Client: A loop tyrosine on my target, the 8-oxo-dGTP diphosphatase from Chlorobiaceae, meets several side chains along the first helix of my 64-residue minibinder.

The target is: MHTFTFCPKCGTPLQEAVIENRDRQQCPACSWIHYRNPLPVTIAFARNQDDELLVIRRAHPPAENEWALPGGFLETGETPEEGCLRELLEETSLKGRVEGLIGAYHRENEMYGSLLVIAYKIIVHTPEIRINHEVHEAGFYHPDALPDIRIPLHNQIISDAASLVSPGSLR

The starting binder is: VDDAYPSYSSHKRQKRRIYEEQYNASLMAKLAALKNMKDGEEKRERVAAIEAEMERLRKLIAAV

Here is the predicted structure of the unmutated complex.
Amino acid sequence: MHTFTFCPKCGTPLQEAVIENRDRQQCPACSWIHYRNPLPVTIAFARNQDDELLVIRRAHPPAENEWALPGGFLETGETPEEGCLRELLEETSLKGRVEGLIGAYHRENEMYGSLLVIAYKIIVHTPEIRINHEVHEAGFYHPDALPDIRIPLHNQIISDAASLVSPGSLR
Amino acid sequence: VDDAYPSYSSHKRQKRRIYEEQYNASLMAKLAALKNMKDGEEKRERVAAIEAEMERLRKLIAAV
């Protein structure tokens, strides 16, 4: 979990405190409080014109060699949609557009603490995958022939994407 | 298997960012001790402890 030993404003050693019924770090000298907001992550549920799903095989820890959906941390100055498309481009050289929101998910991570995960349905309009060094392989797969995806959140996203109801279907 | 994976590049950038923030806070602590503490063994011990933390963080940053 991300913590400071020293205040980033004045350098005074931080103290643990209960503030608004939450455990926080507080500077006793300048009253700075370390608010620990969830970090935003985006994940791409990206399909080509033939409705095949893009999946990648991760090249590095954590989850080395696991099949996964593309994704990464949102950066300051971009919308969640922009960040999701940027990660897709970085990992695979693919360009697309966001078709809609699949869902938002809470997860806990040993390194980062709380994560807000935002999954988007994306239609890809360029045909050629060019992977980077972070990815061992990538491909478009028909839903009935996916590689074995063992990451629970990614299977949840795929399931939730399949359950999305078009406006015309809800009648 | 852990459930929420950013991309490897994104993960590395965020790790580096976290370690760099911690390093900068430790640097602030070192500068404050050098300016405000009376010369003597307590000051030397405090500065040495801070420098050890800065070196630990430098190694973590380099390993990202």

Consultant: That is the target's Y112. Every structure and verdict here comes from computer prediction, with no assay behind it.

Client: Binder Y8 lies against target H60 and E134. With Y to F at position 8, would the binder lose grip?

Consultant: No, its predicted grip stays about the same. F8 keeps both partners, so the hydroxyl seems dispensable. The starting design stands.

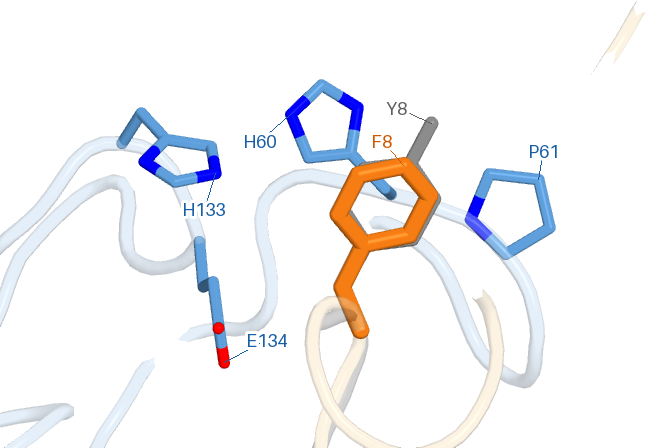
Y to F at position 8 near target H60 and E134, with the old side chain gray, the new one orange and target residues blue. Dashes in these pictures mark polar contacts in a single prediction; only those that persist from model to model count as bonds in the text.

Client: Binder Y19 rests on target M111. Would Y to K at position 19 be a gain or a loss?

Consultant: A predicted loss, so Y19 stays. The lysine's placement is uncertain, but an aromatic ring plausibly covers methionine better than a charged chain does.

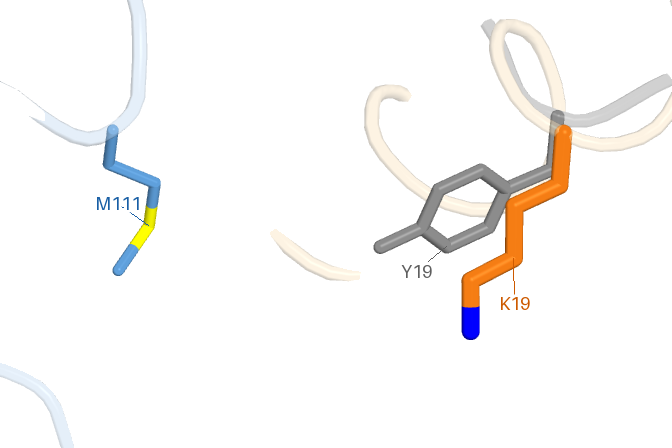
Y to K at position 19, with target M111.

Client: Binder Q14 touches target L39, F73 and Y112. Assess Q to M at position 14.

Consultant: Likely to gain affinity, by prediction. M14 meets the same largely hydrophobic patch, which probably prefers a flexible nonpolar chain to an amide. This becomes the best design so far.

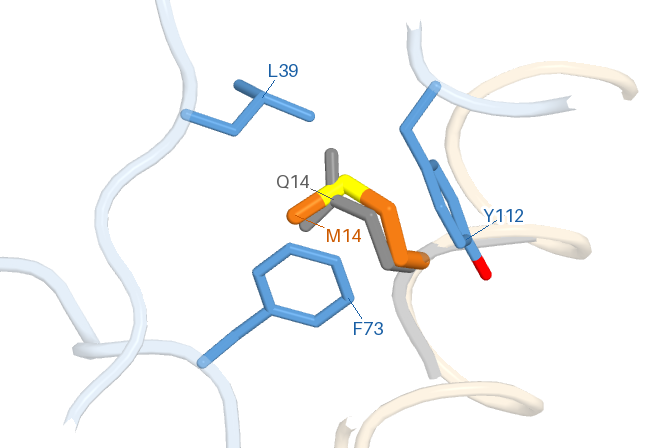
Q to M at position 14, with target L39, F73 and Y112.

Client: Besides Y8 on H60 and E134, the binder has S10 against target G72 and F73, hydrogen bonding to the F73 backbone. Would Y to N at position 8 with S to Y at position 10 strengthen the grip?

Consultant: No, the modelled grip weakens, and both are dropped. N8 stops packing against E134. Y10 reaches target E75 but gives up the backbone bond, and binder S7 loses its bond to target E87. Crowding is plausible, though either edit could be responsible.

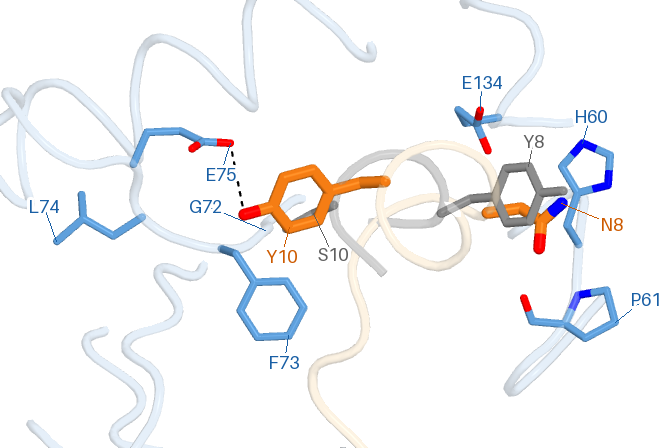
Y to N at position 8 and S to Y at position 10, with target H60, F73, E75 and E134.

Client: Binder V1 only grazes the target, while H11 contacts target P62 and Y112, hydrogen bonding to the latter. Does V to N at position 1 with H to V at position 11 disrupt association?

Consultant: No, predicted association is about unchanged. N1 and V11 make only glancing contact, while the binder's backbone gains bonds to target H154 and R58, perhaps compensating. Neither edit is kept.

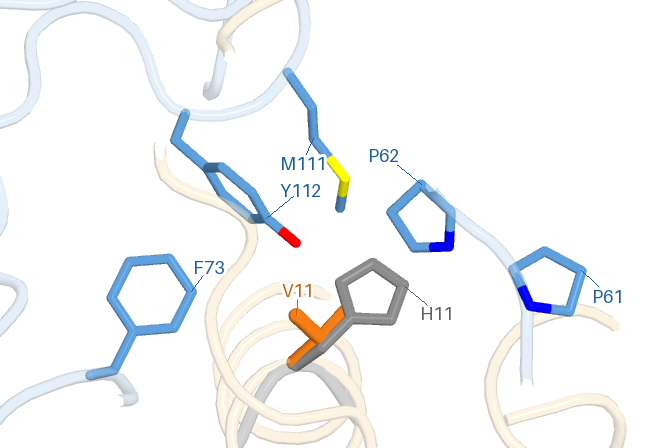
H to V at position 11, with target P62, F73 and Y112.

Client: H11 is still on P62 and Y112, and binder K15 touches target M111. With H to M at position 11 and K to R at position 15, would the binder lose grip?

Consultant: No, its computed grip tightens, and both join the best design so far. M11 keeps both partners and the backbone bond to Y112, and R15 spans M111 and Y112. The backbone bonds to H154 and R58 appear here too. Long chains may cover this loop better, but the credit cannot be divided.

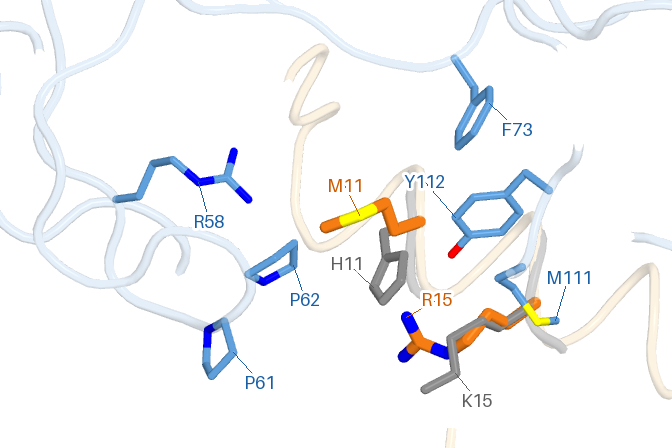
H to M at position 11 and K to R at position 15, with target P62, M111 and Y112.

Client: Binder D3 forms a salt bridge with target R107 and bonds to the L153 backbone; M14 sits on L39, F73 and Y112. Is D to A at position 3 with M to W at position 14 a gain or a loss?

Consultant: A loss in the prediction, so neither stays. A3 hardly reaches the target, although binder D2 takes over both polar interactions. W14 keeps the same partners. The substitute aspartate may be poorer, or the tryptophan too bulky.

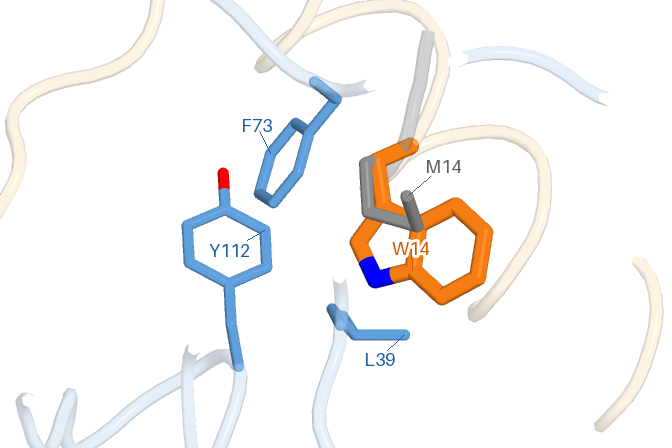
M to W at position 14, with target L39, F73 and Y112.

Client: Binder A33, far along the first helix, has no consistent target contact. Assess A to V at position 33.

Consultant: Likely to gain a great deal of predicted affinity, making this the best design so far. V33 reaches target G11, and binder M28, A32 and R46 settle onto target P8, C10 and F6. The larger nonpolar group seems to seat both helices against the target's N-terminal loop, though some contacts elsewhere slip.

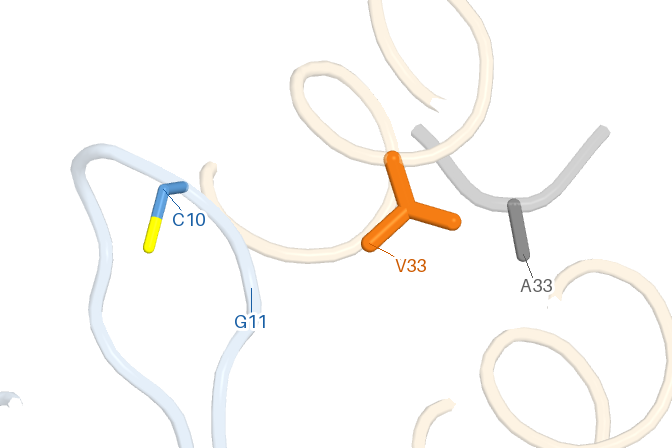
A to V at position 33, with target C10 and G11.

Client: Binder S7 hydrogen bonds to target E87 and pairs backbones with G71; R15 rests on M111. Would S to L at position 7 with R to Q at position 15 strengthen the grip?

Consultant: No, the predicted grip weakens, and both are discarded. L7 loses those bonds and lies against target I56, R58, E91 and E134, while Q15 still touches M111. Leucine among so many charges is a plausible cause, but it is not isolated.

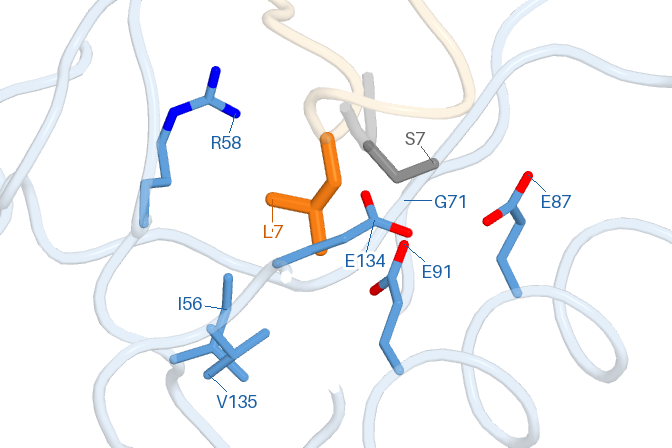
S to L at position 7, with target R58, G71, E87 and E91.

Client: Does R to F at position 15 alone, where the arginine meets M111, disrupt association?

Consultant: Yes, modelled association is severely disrupted, so R15 stays. F15 touches M111 and Y112, but binder M11 loses its backbone bond to Y112, I18 leaves M111, and A4 loses its bond to H154. The rigid ring may displace its neighbours.

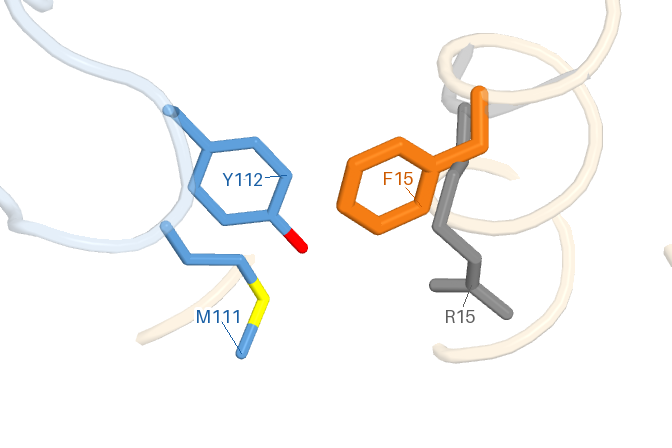
R to F at position 15, with target M111 and Y112.

Client: Binder D2 touches and hydrogen bonds to target N109. With D to N at position 2, would the binder lose grip?

Consultant: No, its expected grip holds about level. N2 makes the same contacts, suggesting the charge is unnecessary. D2 remains.

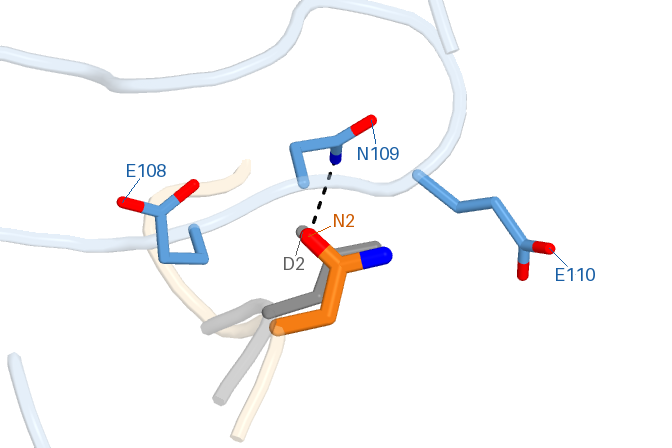
D to N at position 2, with target N109.

Client: Binder R46, in the second helix, lies on target F6 and P13 and bonds to the G11 backbone. Would R to D at position 46 be a gain or a loss?

Consultant: A large predicted loss, so R46 stays. D46 has no lasting contact, and binder M28 and A32 leave P8 and C10. Aspartate is short and cannot donate that hydrogen bond, which probably unseats this end of the interface.

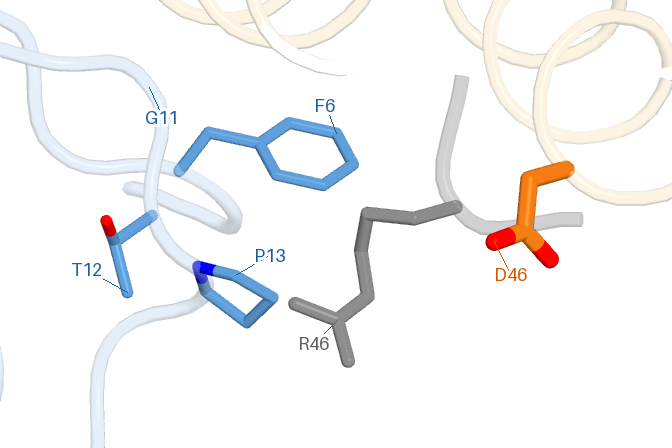
R to D at position 46, with target F6, G11 and P13.

Client: Binder A32 touches target C10. Assess A to S at position 32.

Consultant: Likely neither gain nor loss; predicted affinity holds. S32 keeps C10 and bonds to the target's K9 backbone, perhaps merely replacing a bond to water. The edit is not adopted.

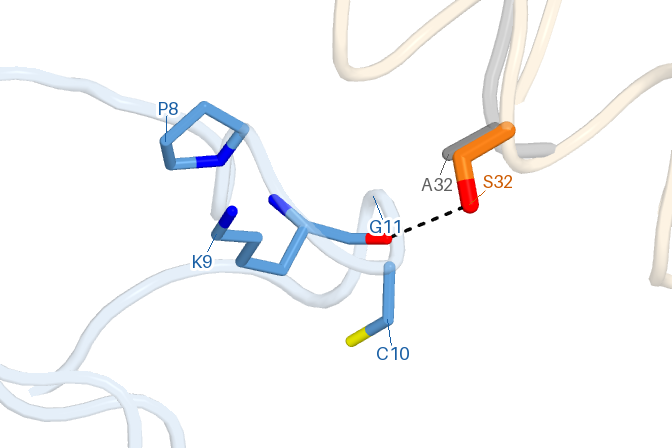
A to S at position 32, with target K9 and C10.

Client: Binder A29 sits against target F6. Would A to G at position 29 strengthen the grip?

Consultant: No, computed binding stays roughly where it is. G29 only skims the loop, so the methyl group apparently contributes little. A29 is retained.

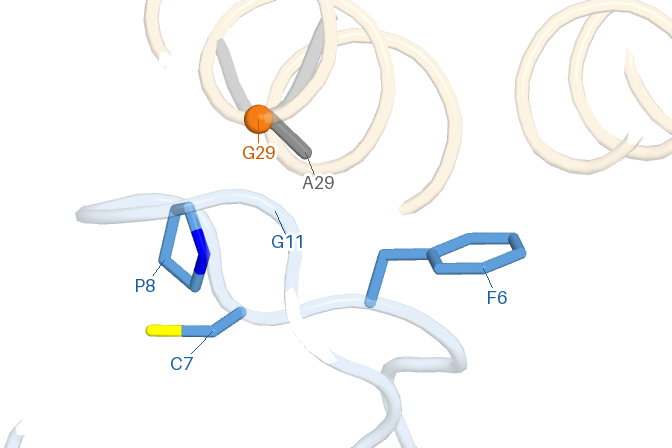
A to G at position 29, with target F6, C7, P8 and G11.

Client: Binder A49 and E53 both touch target F6, and E53 also contacts and hydrogen bonds to T5. Does A to S at position 49 with E to H at position 53 disrupt association?

Consultant: No, predicted association is essentially unaffected. S49 and H53 preserve those contacts, so an acid seems unnecessary here. Neither is carried forward.

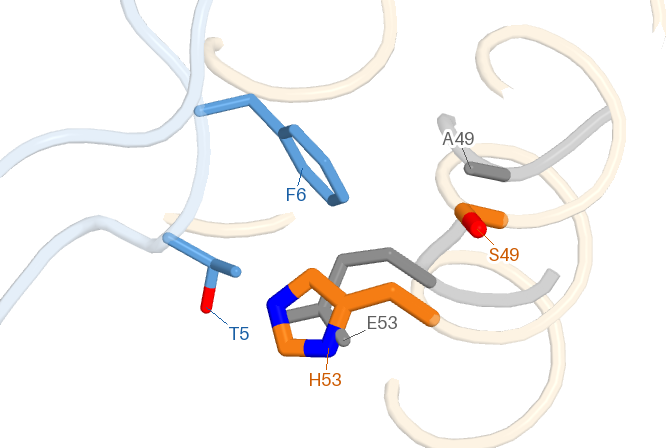
A to S at position 49 and E to H at position 53, with target T5 and F6.

Client: Binder M28 rests on target P8. With M to Q at position 28, would the binder lose grip?

Consultant: No, its modelled grip is much the same. Q28 still covers P8, probably because it has similar reach. M28 stays.

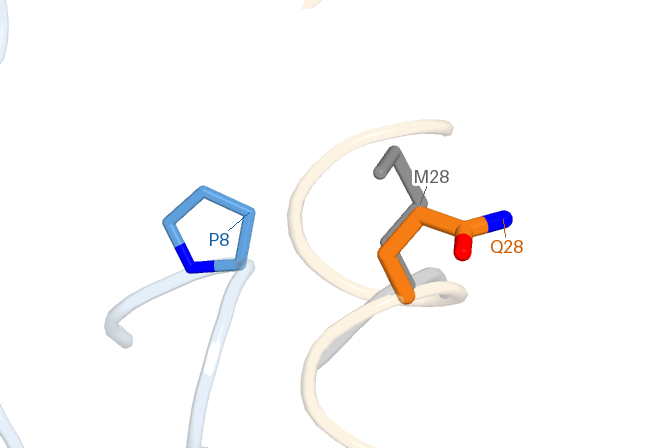
M to Q at position 28, with target P8.

Client: Back at A49, against F6, would A to M at position 49 be a gain or a loss?

Consultant: Neither one, by prediction, and it is not kept. M49 touches F6 just as alanine and serine do, so extra bulk seems to add little.

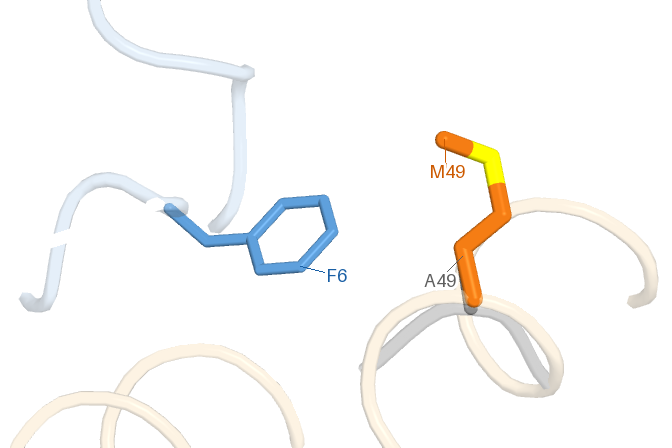
A to M at position 49, with target F6.

Client: Which design comes out best overall?

Consultant: The one carrying M11, M14, R15 and V33, predicted to bind far better than the start, with a confidently modelled interface.

Its sequence is: VDDAYPSYSSMKRMRRRIYEEQYNASLMAKLAVLKNMKDGEEKRERVAAIEAEMERLRKLIAAV

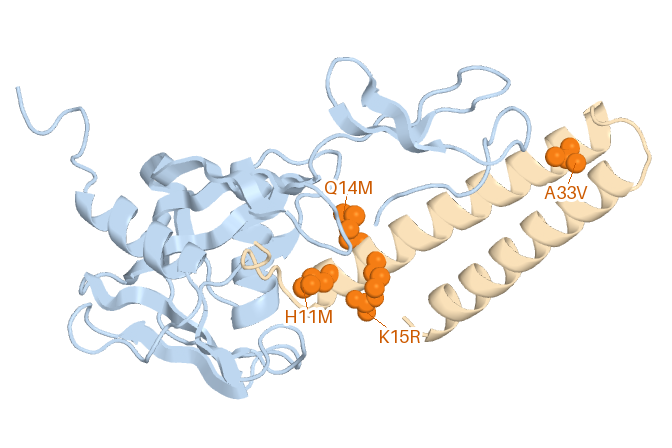
The final complex, target pale blue and binder pale orange, with side chains that differ from the start as orange spheres.

Client: So what does this target want from a binder?

Consultant: The predictions favor flexible, nonpolar methionine at 14 against target L39, F73 and Y112, with tyrosine at 19 on M111. Methionine at 11 and arginine at 15 are favored as a pair. At the target's N-terminal loop, they favor valine at 33 against G11 and a long hydrogen-bond donor, arginine, at 46.

They also support keeping the binder's D3 for target R107 and its small, polar S7 and S10, although that evidence comes from paired edits. Binder R13 and R17 form salt bridges with the acidic patch around target E75 but are untested. Positions 2, 28, 29, 32, 49 and 53 tolerate the edits tried, as does 8 when it stays aromatic. The predictions argue against lysine at 19 and, most strongly, phenylalanine at 15 and aspartate at 46.